A nanobody against an Spx/MgsR family regulatory protein

The surface we are looking at is made of helices, a stretch of strand and the adjoining loops, with acidic and basic side chains scattered among leucines. It belongs to an Spx/MgsR family RNA polymerase-binding regulatory protein from Gammaproteobacteria, and our binder, a nanobody, covers it with all three CDR loops. The structures and effects on binding you will hear about are a prediction model's presumably sensible guesses, and none has been measured.

Here is the target: MLLVYGISNCDTVAAARQWLQERGIAHEFHDLRKEHVDAHTIERWLEELGRERLINKSSATWRTLDRTQREQVDQGNPVPVILANPTLIRRPVLVGDDLLHSGFSKADYENLFPRT

And here is the starting nanobody: EVQLLESGGGLVQAGDSLRLSCAASGRTSSPYAMGWFRQAPGKEREFVAAIRVPKGTTYYADSVKGRFTISRDNAKNTVYLQMNSLKPEDTAIYYCAANVAAILGGRYESDRGWYWGQGTQVTVSS

Predicted starting complex, target first:
Amino acid sequence: MLLVYGISNCDTVAAARQWLQERGIAHEFHDLRKEHVDAHTIERWLEELGRERLINKSSATWRTLDRTQREQVDQGNPVPVILANPTLIRRPVLVGDDLLHSGFSKADYENLFPRT
Amino acid sequence: EVQLLESGGGLVQAGDSLRLSCAASGRTSSPYAMGWFRQAPGKEREFVAAIRVPKGTTYYADSVKGRFTISRDNAKNTVYLQMNSLKPEDTAIYYCAANVAAILGGRYESDRGWYWGQGTQVTVSS
Repeated sequence: MLLVYGISNCDTVAAARQWLQERGIAHEFHDLRKEHVDAHTIERWLEELGRERLINKSSATWRTLDRTQREQVDQGNPVPVILANPTLIRRPVLVGDDLLHSGFSKADYENLFPRT
Repeated sequence: EVQLLESGGGLVQAGDSLRLSCAASGRTSSPYAMGWFRQAPGKEREFVAAIRVPKGTTYYADSVKGRFTISRDNAKNTVYLQMNSLKPEDTAIYYCAANVAAILGGRYESDRGWYWGQGTQVTVSS
């Protein structure tokens, strides 16, 4: 089962889910604000995807962080800051049987889900 | 989108070495993995090697283990394939590839998530 983590009112998440639906790809949606994604899950995403891919420094949330929090994300352990600020996560995060992916573009999804 | 530029192919004798290189461009972030596939005339494209970008873990097809080494220059988004002890059966078009997903369990032999280069010819004469 494919899992899609995101925020229900996010335009990019909505676009990704529409793309999946149009191709008949079943998925479960998990809202990052409503469901507690635990520290172990965030640690795994960081290890597999890397800080640069997972953490969205272009977000409004990034701009609201103080200097100590930004330093913790860049140079220390980012997990507590991400847990407290889930909108830092570059959305959506796809979780499949053998697959992790962060973000959305139609080109990337075409390669992730080839029609043949 | 990802653009891939291969170089280093050519004609060599059995037992020789070659080093292929490939640079990835066309996006602001690194791919999650880079790798090489090859296709001999009349055969299907087959996996050769891959390297995970965040951690550098390497994966090899059984047919090339011990002879080929994949490596990466993190600063340049460039991957290399050092091919030693080349055999005539290594003759193929070698495709650089970049994967946009973290493929768990090392199952890089599938076509899932790869962008492909145009390929570079490697010919190994006996």

Numbering runs sequentially along each chain, without an antibody scheme. Each trial changes the nanobody and is compared with the best design so far, the parent sequence.

Trial 1 is S29F, in CDR1, and it scores about level with the parent sequence. Ser29 hydrogen-bonds to the target's Arg53, whereas phenylalanine rests against the target's Glu52. A polar contact seems to be traded for packing of similar worth, and the change is not kept.

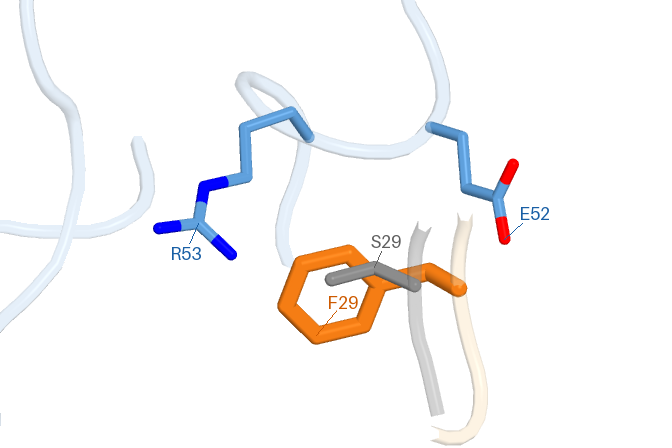
S29F beside the target's Glu52 and Arg53, with the old side chain gray, the new one orange and target residues blue. Only one of the repeated predictions is pictured each time, with dashes for its possible hydrogen bonds; a bond that most other predictions lack is treated as absent in the text.

Trial 2 combines R27I in CDR1 with V100I and Y115F in CDR3, and the predicted effect is strongly negative. In the parent sequence, Arg27 forms a salt bridge with the target's Asp108, though it lies near the like-charged Arg53. Tyr115 hydrogen-bonds to that same aspartate, and Val100 lies against it and the target's His101 and Leu112. The variant cannot be placed reliably. Removing polar partners of Asp108 is a plausible cause, but we cannot single out one change.

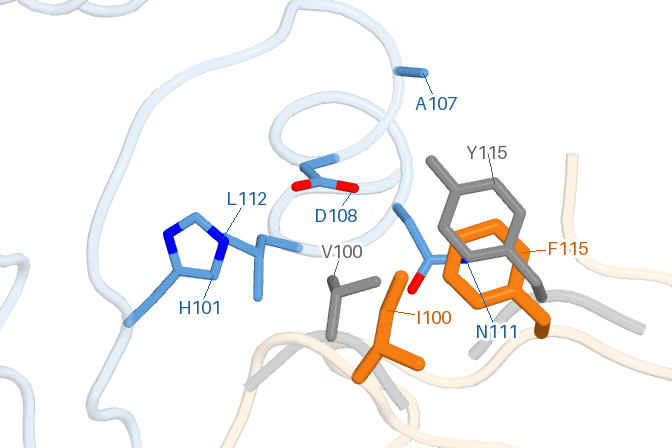
V100I and Y115F with the target's His101, Ala107, Asp108, Asn111 and Leu112.

Trial 3, A101I in CDR3, ranks far worse. Ala101 only grazes the target's Leu99, Leu100, His101 and Leu112, and with isoleucine the model finds no convincing arrangement. Both neighbours in the loop make backbone hydrogen bonds to the target's strand, so a branched side chain may crowd that close approach.

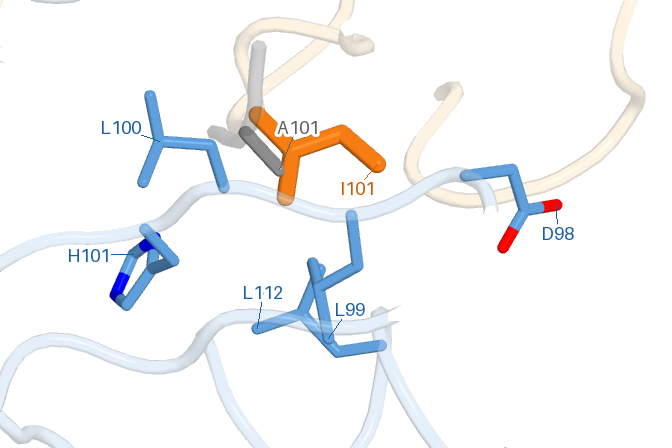
A101I with the target's Asp98, Leu99, Leu100, His101 and Leu112.

Trial 4 makes I103S, L104A and G113P, all in CDR3, and scores far below the parent sequence. Ile103 has little contact, Leu104 leans on the target's Glu48, Asp98 and Leu100, and Gly113 bonds backbone to backbone with its Asn111. The new complex is too uncertain to read. Alanine offers less packing and proline lacks an amide hydrogen, but their effects cannot be separated here.

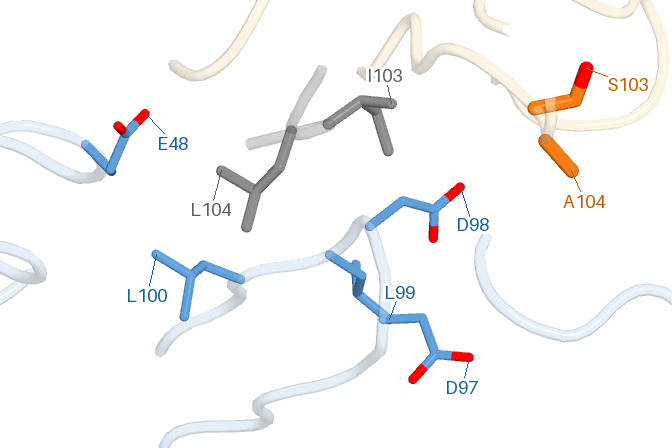
L104A and I103S, laid onto the earlier design's pose, with the target's Glu48, Asp97, Asp98, Leu99 and Leu100.

Trial 5 joins R27Y and Y32E in CDR1 to A102L in CDR3, a set predicted to be harmful. It removes the Arg27 salt bridge and the Tyr32 ring, which covers the target's Leu49 and Arg53. It also enlarges Ala102, which nestles against the target's Glu48 and Leu100. No trustworthy placement emerges, and any of these changes could be responsible.

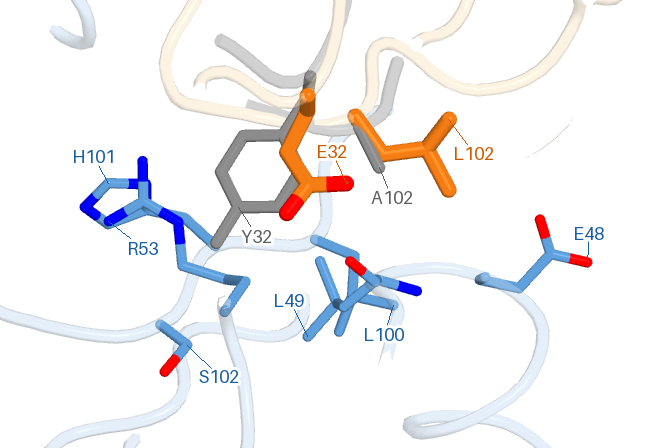
A102L and Y32E with the target's Glu48, Leu49, Arg53, Leu100, His101 and Ser102.

With trial 6, W114S in CDR3, the modelled interaction gets much weaker. Trp114 merely brushes the target's Asn111, yet the serine variant has no dependable pose. Contacts do not explain this; perhaps the large ring supports the loop's own shape. Our parent sequence is still the starting design.

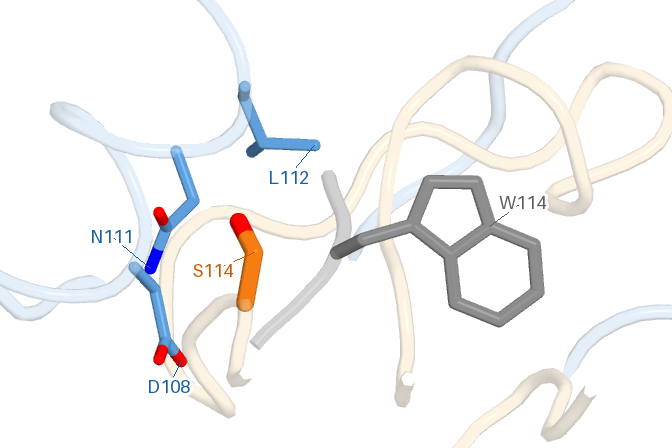
W114S, laid onto the earlier design's pose, with the target's Asp108, Asn111 and Leu112.

Trial 7 combines S29F and P31I in CDR1 with P54V in CDR2, and it ranks better. Phe29 now lies against the target's Arg53 and Arg90, a reasonable setting for an aromatic ring, and hydrogen-bonds to Arg53 through its backbone. Neither proline had a lasting contact, but Ile31 makes a backbone hydrogen bond to Arg53 and Val54 settles on the target's Gly50. The binder's Ser30 also reaches Asp108, while its Arg52 loses a bond to the Glu48 backbone and its Leu104 slips off Asp98.

Replacing the prolines may let the loops adjust. S29F alone made no clear difference, so the credit goes to the set, and all three changes enter the parent sequence.

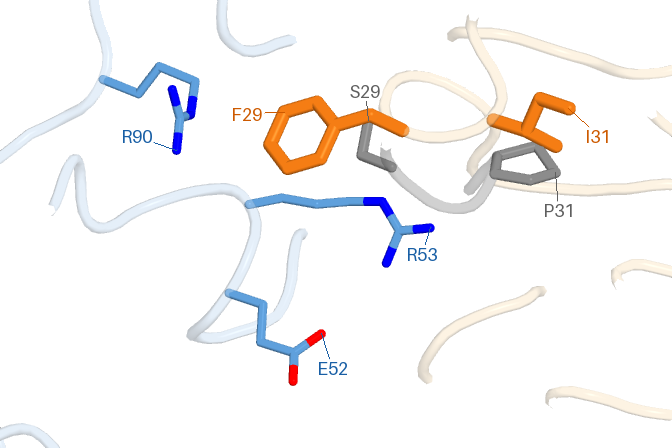
S29F and P31I with the target's Glu52, Arg53 and Arg90.

Trial 8 is Y115K, at the end of CDR3, and its predicted effect is negative. Tyr115 lies on the target's Ala107 and Asn111 and hydrogen-bonds to both the side chain and backbone of Asp108. Lysine could in principle pair with that aspartate, but it only skims Asn111, and the binder's Val100 loses its packing on His101. A complementary charge apparently cannot stand in for the tyrosine.

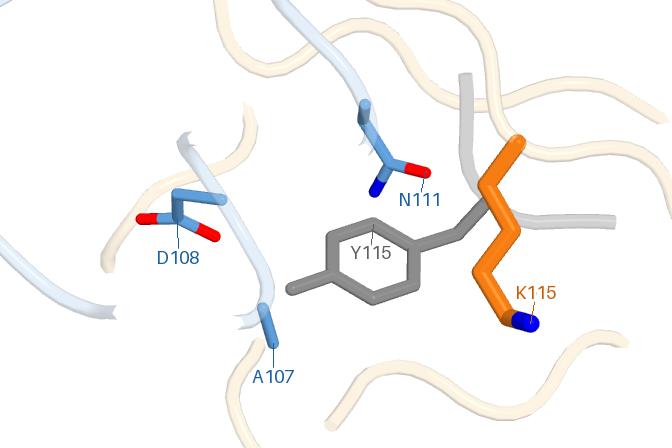
Y115K with the target's Ala107, Asp108 and Asn111.

Trial 9, L104P in CDR3, is predicted to be helpful. Leucine at this stage rests only on the target's Glu48, while proline touches Asp98 as well. The binder's Gly105 gains a backbone hydrogen bond to Asp98, and its Arg112 bonds to that residue's backbone. Proline restricts the chain and may hold it in a shape that suits this acidic loop. We carry the change forward.

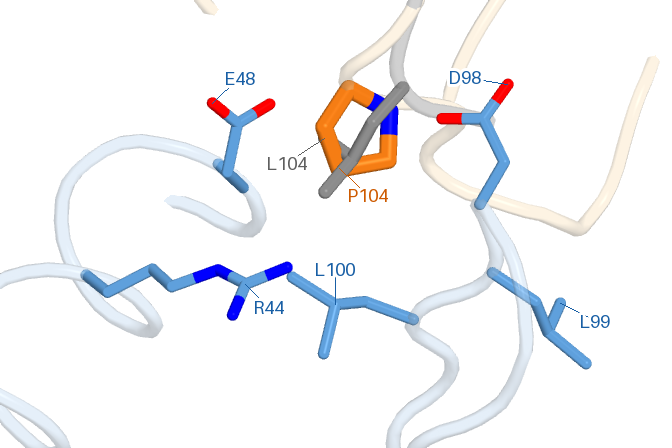
L104P with the target's Arg44, Glu48, Asp98, Leu99 and Leu100.

In trial 10, R112H in CDR3, the modelled interaction gets weaker. Arg112 hydrogen-bonds to the backbone of the target's Asp97 and Asp98 and lies along its Leu112. The shorter histidine makes only glancing contact with the target's Asn111, Leu112 and Pro114. Other parts of CDR3 gain contacts, but Tyr115 loses its packing on Asp108. Arginine's reach probably matters, and it stays.

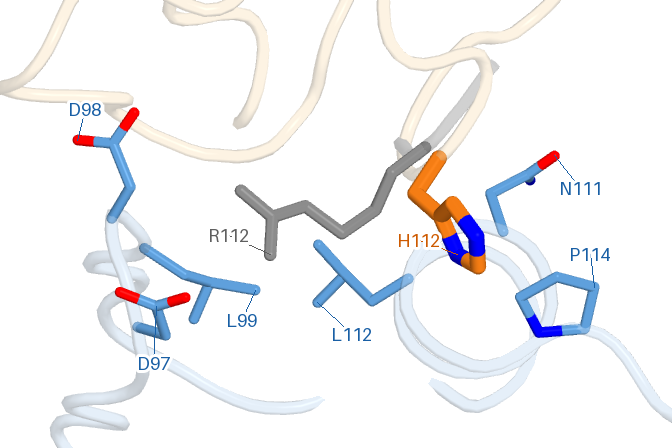
R112H with the target's Asp97, Asp98, Leu99, Asn111, Leu112 and Pro114.

Trial 11 takes I103S on its own, and it scores above the parent sequence. Isoleucine simply sits against the target's Asp98; serine keeps that contact and adds a hydrogen bond to its backbone. The binder's Arg107 and Trp114 also gain backbone hydrogen bonds, to Asp98 and Asn111 respectively. A small hydroxyl side chain seems a better neighbour for this polar loop, and we keep it. Notice that the same change was part of trial 4, with different companions and a different parent sequence.

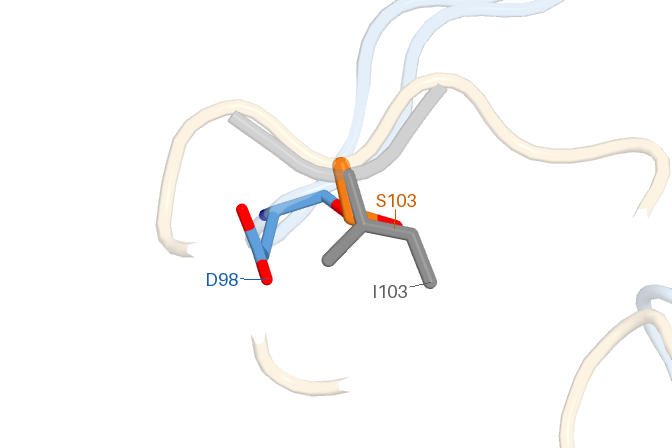
I103S beside the target's Asp98.

Trial 12, R112Y, is predicted to be very harmful. Tyrosine lies against the target's Pro114, giving up arginine's bonds to the Asp97 and Asp98 backbone and its packing on Leu99 and Leu112. The binder's Arg107 also loses its salt bridge to Asp97 and its backbone bond to Asp98, and Trp114 loses its bond to Asn111. As with histidine, a ring appears unable to replace a long, positively charged hydrogen-bond donor.

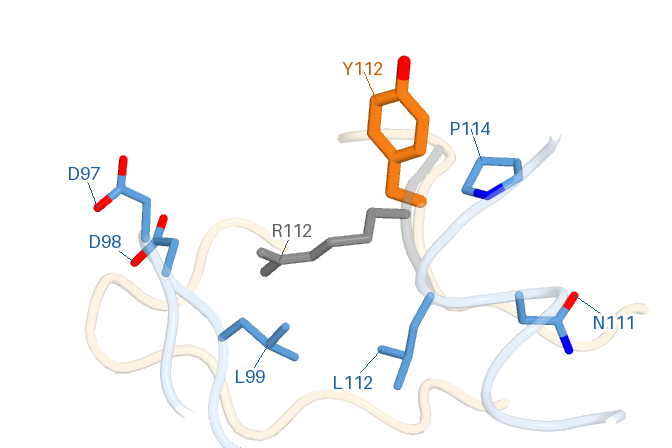
R112Y with the target's Asp97, Asp98, Leu99, Asn111, Leu112 and Pro114.

Trial 13 isolates Y115F, which ranks worse. Without the hydroxyl, the ring leaves the target's Ala107 and Asp108 for Asn111, and the hydrogen bonds to Asp108 vanish, as does the bond from the binder's Trp114 to Asn111. So small a chemical difference suggests that the hydroxyl holds the ring in place.

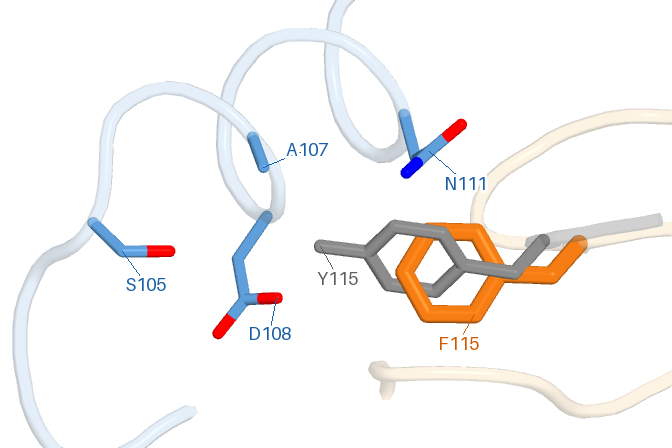
Y115F with the target's Ser105, Ala107, Asp108 and Asn111.

Trial 14, V53L in CDR2, is predicted to be harmless but brings no clear gain. Valine is only just within reach of the target's Arg53, and leucine has no persistent contact. The position seems peripheral, and the parent sequence keeps valine.

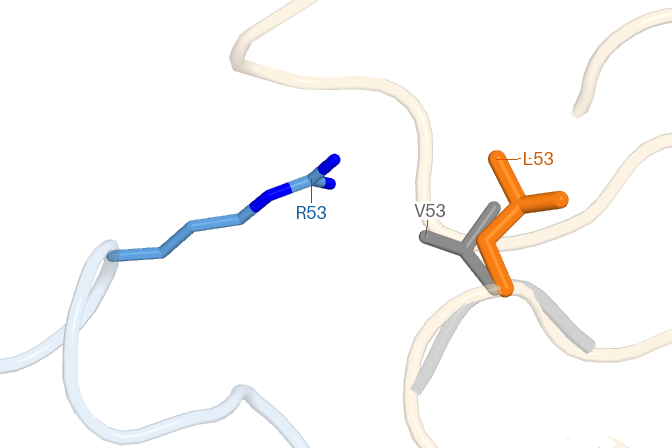
V53L near the target's Arg53.

Trial 15 is R27F, in CDR1, and it scores far below the parent sequence. The salt bridge to the target's Asp108 goes, and phenylalanine finds no stable partner. The binder's Phe29 and Ile31 lose their backbone bonds to Arg53, and Ser30 loses its bond to Asp108. The arginine may therefore anchor the whole loop, which would also fit the earlier combinations that removed it.

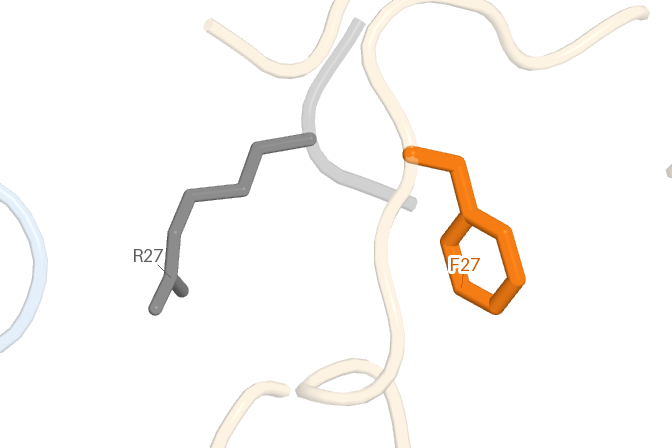
R27F, with the old binder laid onto the new pose and no target residue close enough to be drawn.

For trial 16, Y115L, the predicted effect is negative. Like phenylalanine, leucine moves onto the target's Asn111 and cannot hydrogen-bond to Asp108. Elsewhere, the binder's Val100 loses packing on His101, Ser103 loses packing on Asp98, and Trp114 loses its bond to Asn111. Lysine, phenylalanine and leucine all fall short, which suggests the site needs the ring and hydroxyl together.

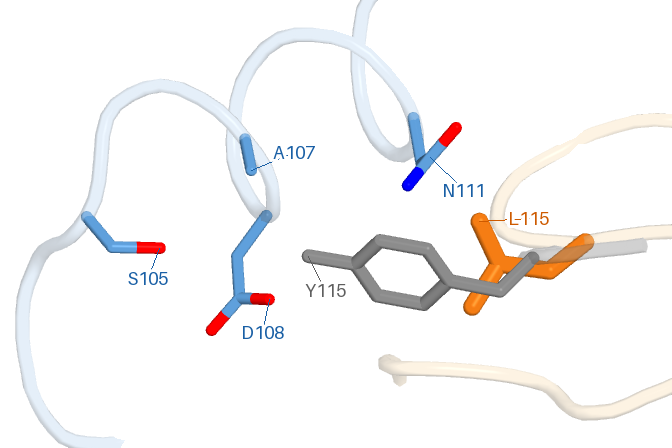
Y115L with the target's Ser105, Ala107, Asp108 and Asn111.

The best design overall is thus the one from trial 11, carrying S29F, P31I, P54V, I103S and L104P. It ranks far better than the start, and its interface is predicted with confidence.

Its sequence is: EVQLLESGGGLVQAGDSLRLSCAASGRTFSIYAMGWFRQAPGKEREFVAAIRVVKGTTYYADSVKGRFTISRDNAKNTVYLQMNSLKPEDTAIYYCAANVAASPGGRYESDRGWYWGQGTQVTVSS

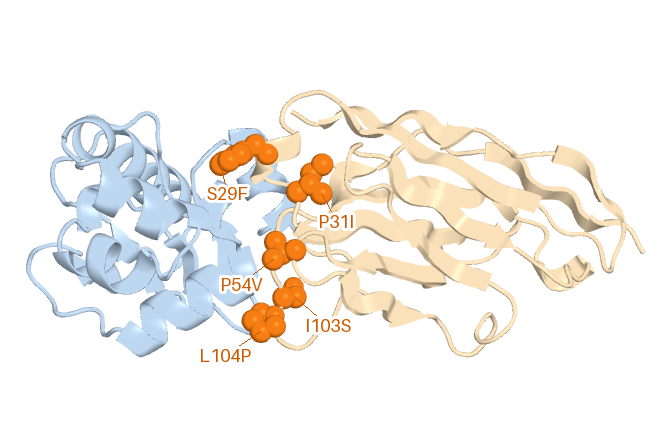
The whole final complex, with the target pale blue, the binder pale orange and side chains that differ from the start as orange spheres.

So what does this target want? At its Asp108, the predictions favor the binder's Arg27 for a salt bridge and Tyr115 for packing and hydrogen bonds. At its Asp97 and Asp98 loop, they favor the long reach of Arg112, a small polar Ser103 and a rigid Pro104, with Arg107 adding salt bridges. Around the target's Arg53 and Gly50, they favor Phe29, Ile31 and Val54 as a set. The binder's Val100 and Ala102 bond to the target's strand, and its Arg52 and Lys55 pair with the acidic helix bearing Glu47 and Glu48, though none of these was tested alone.

The predictions argue against putting rings in place of the binder's Arg27 or Arg112, replacing Tyr115, enlarging Ala101 to isoleucine or shrinking Trp114 to serine. Those last two remind us that a side chain can matter even when it hardly meets the target.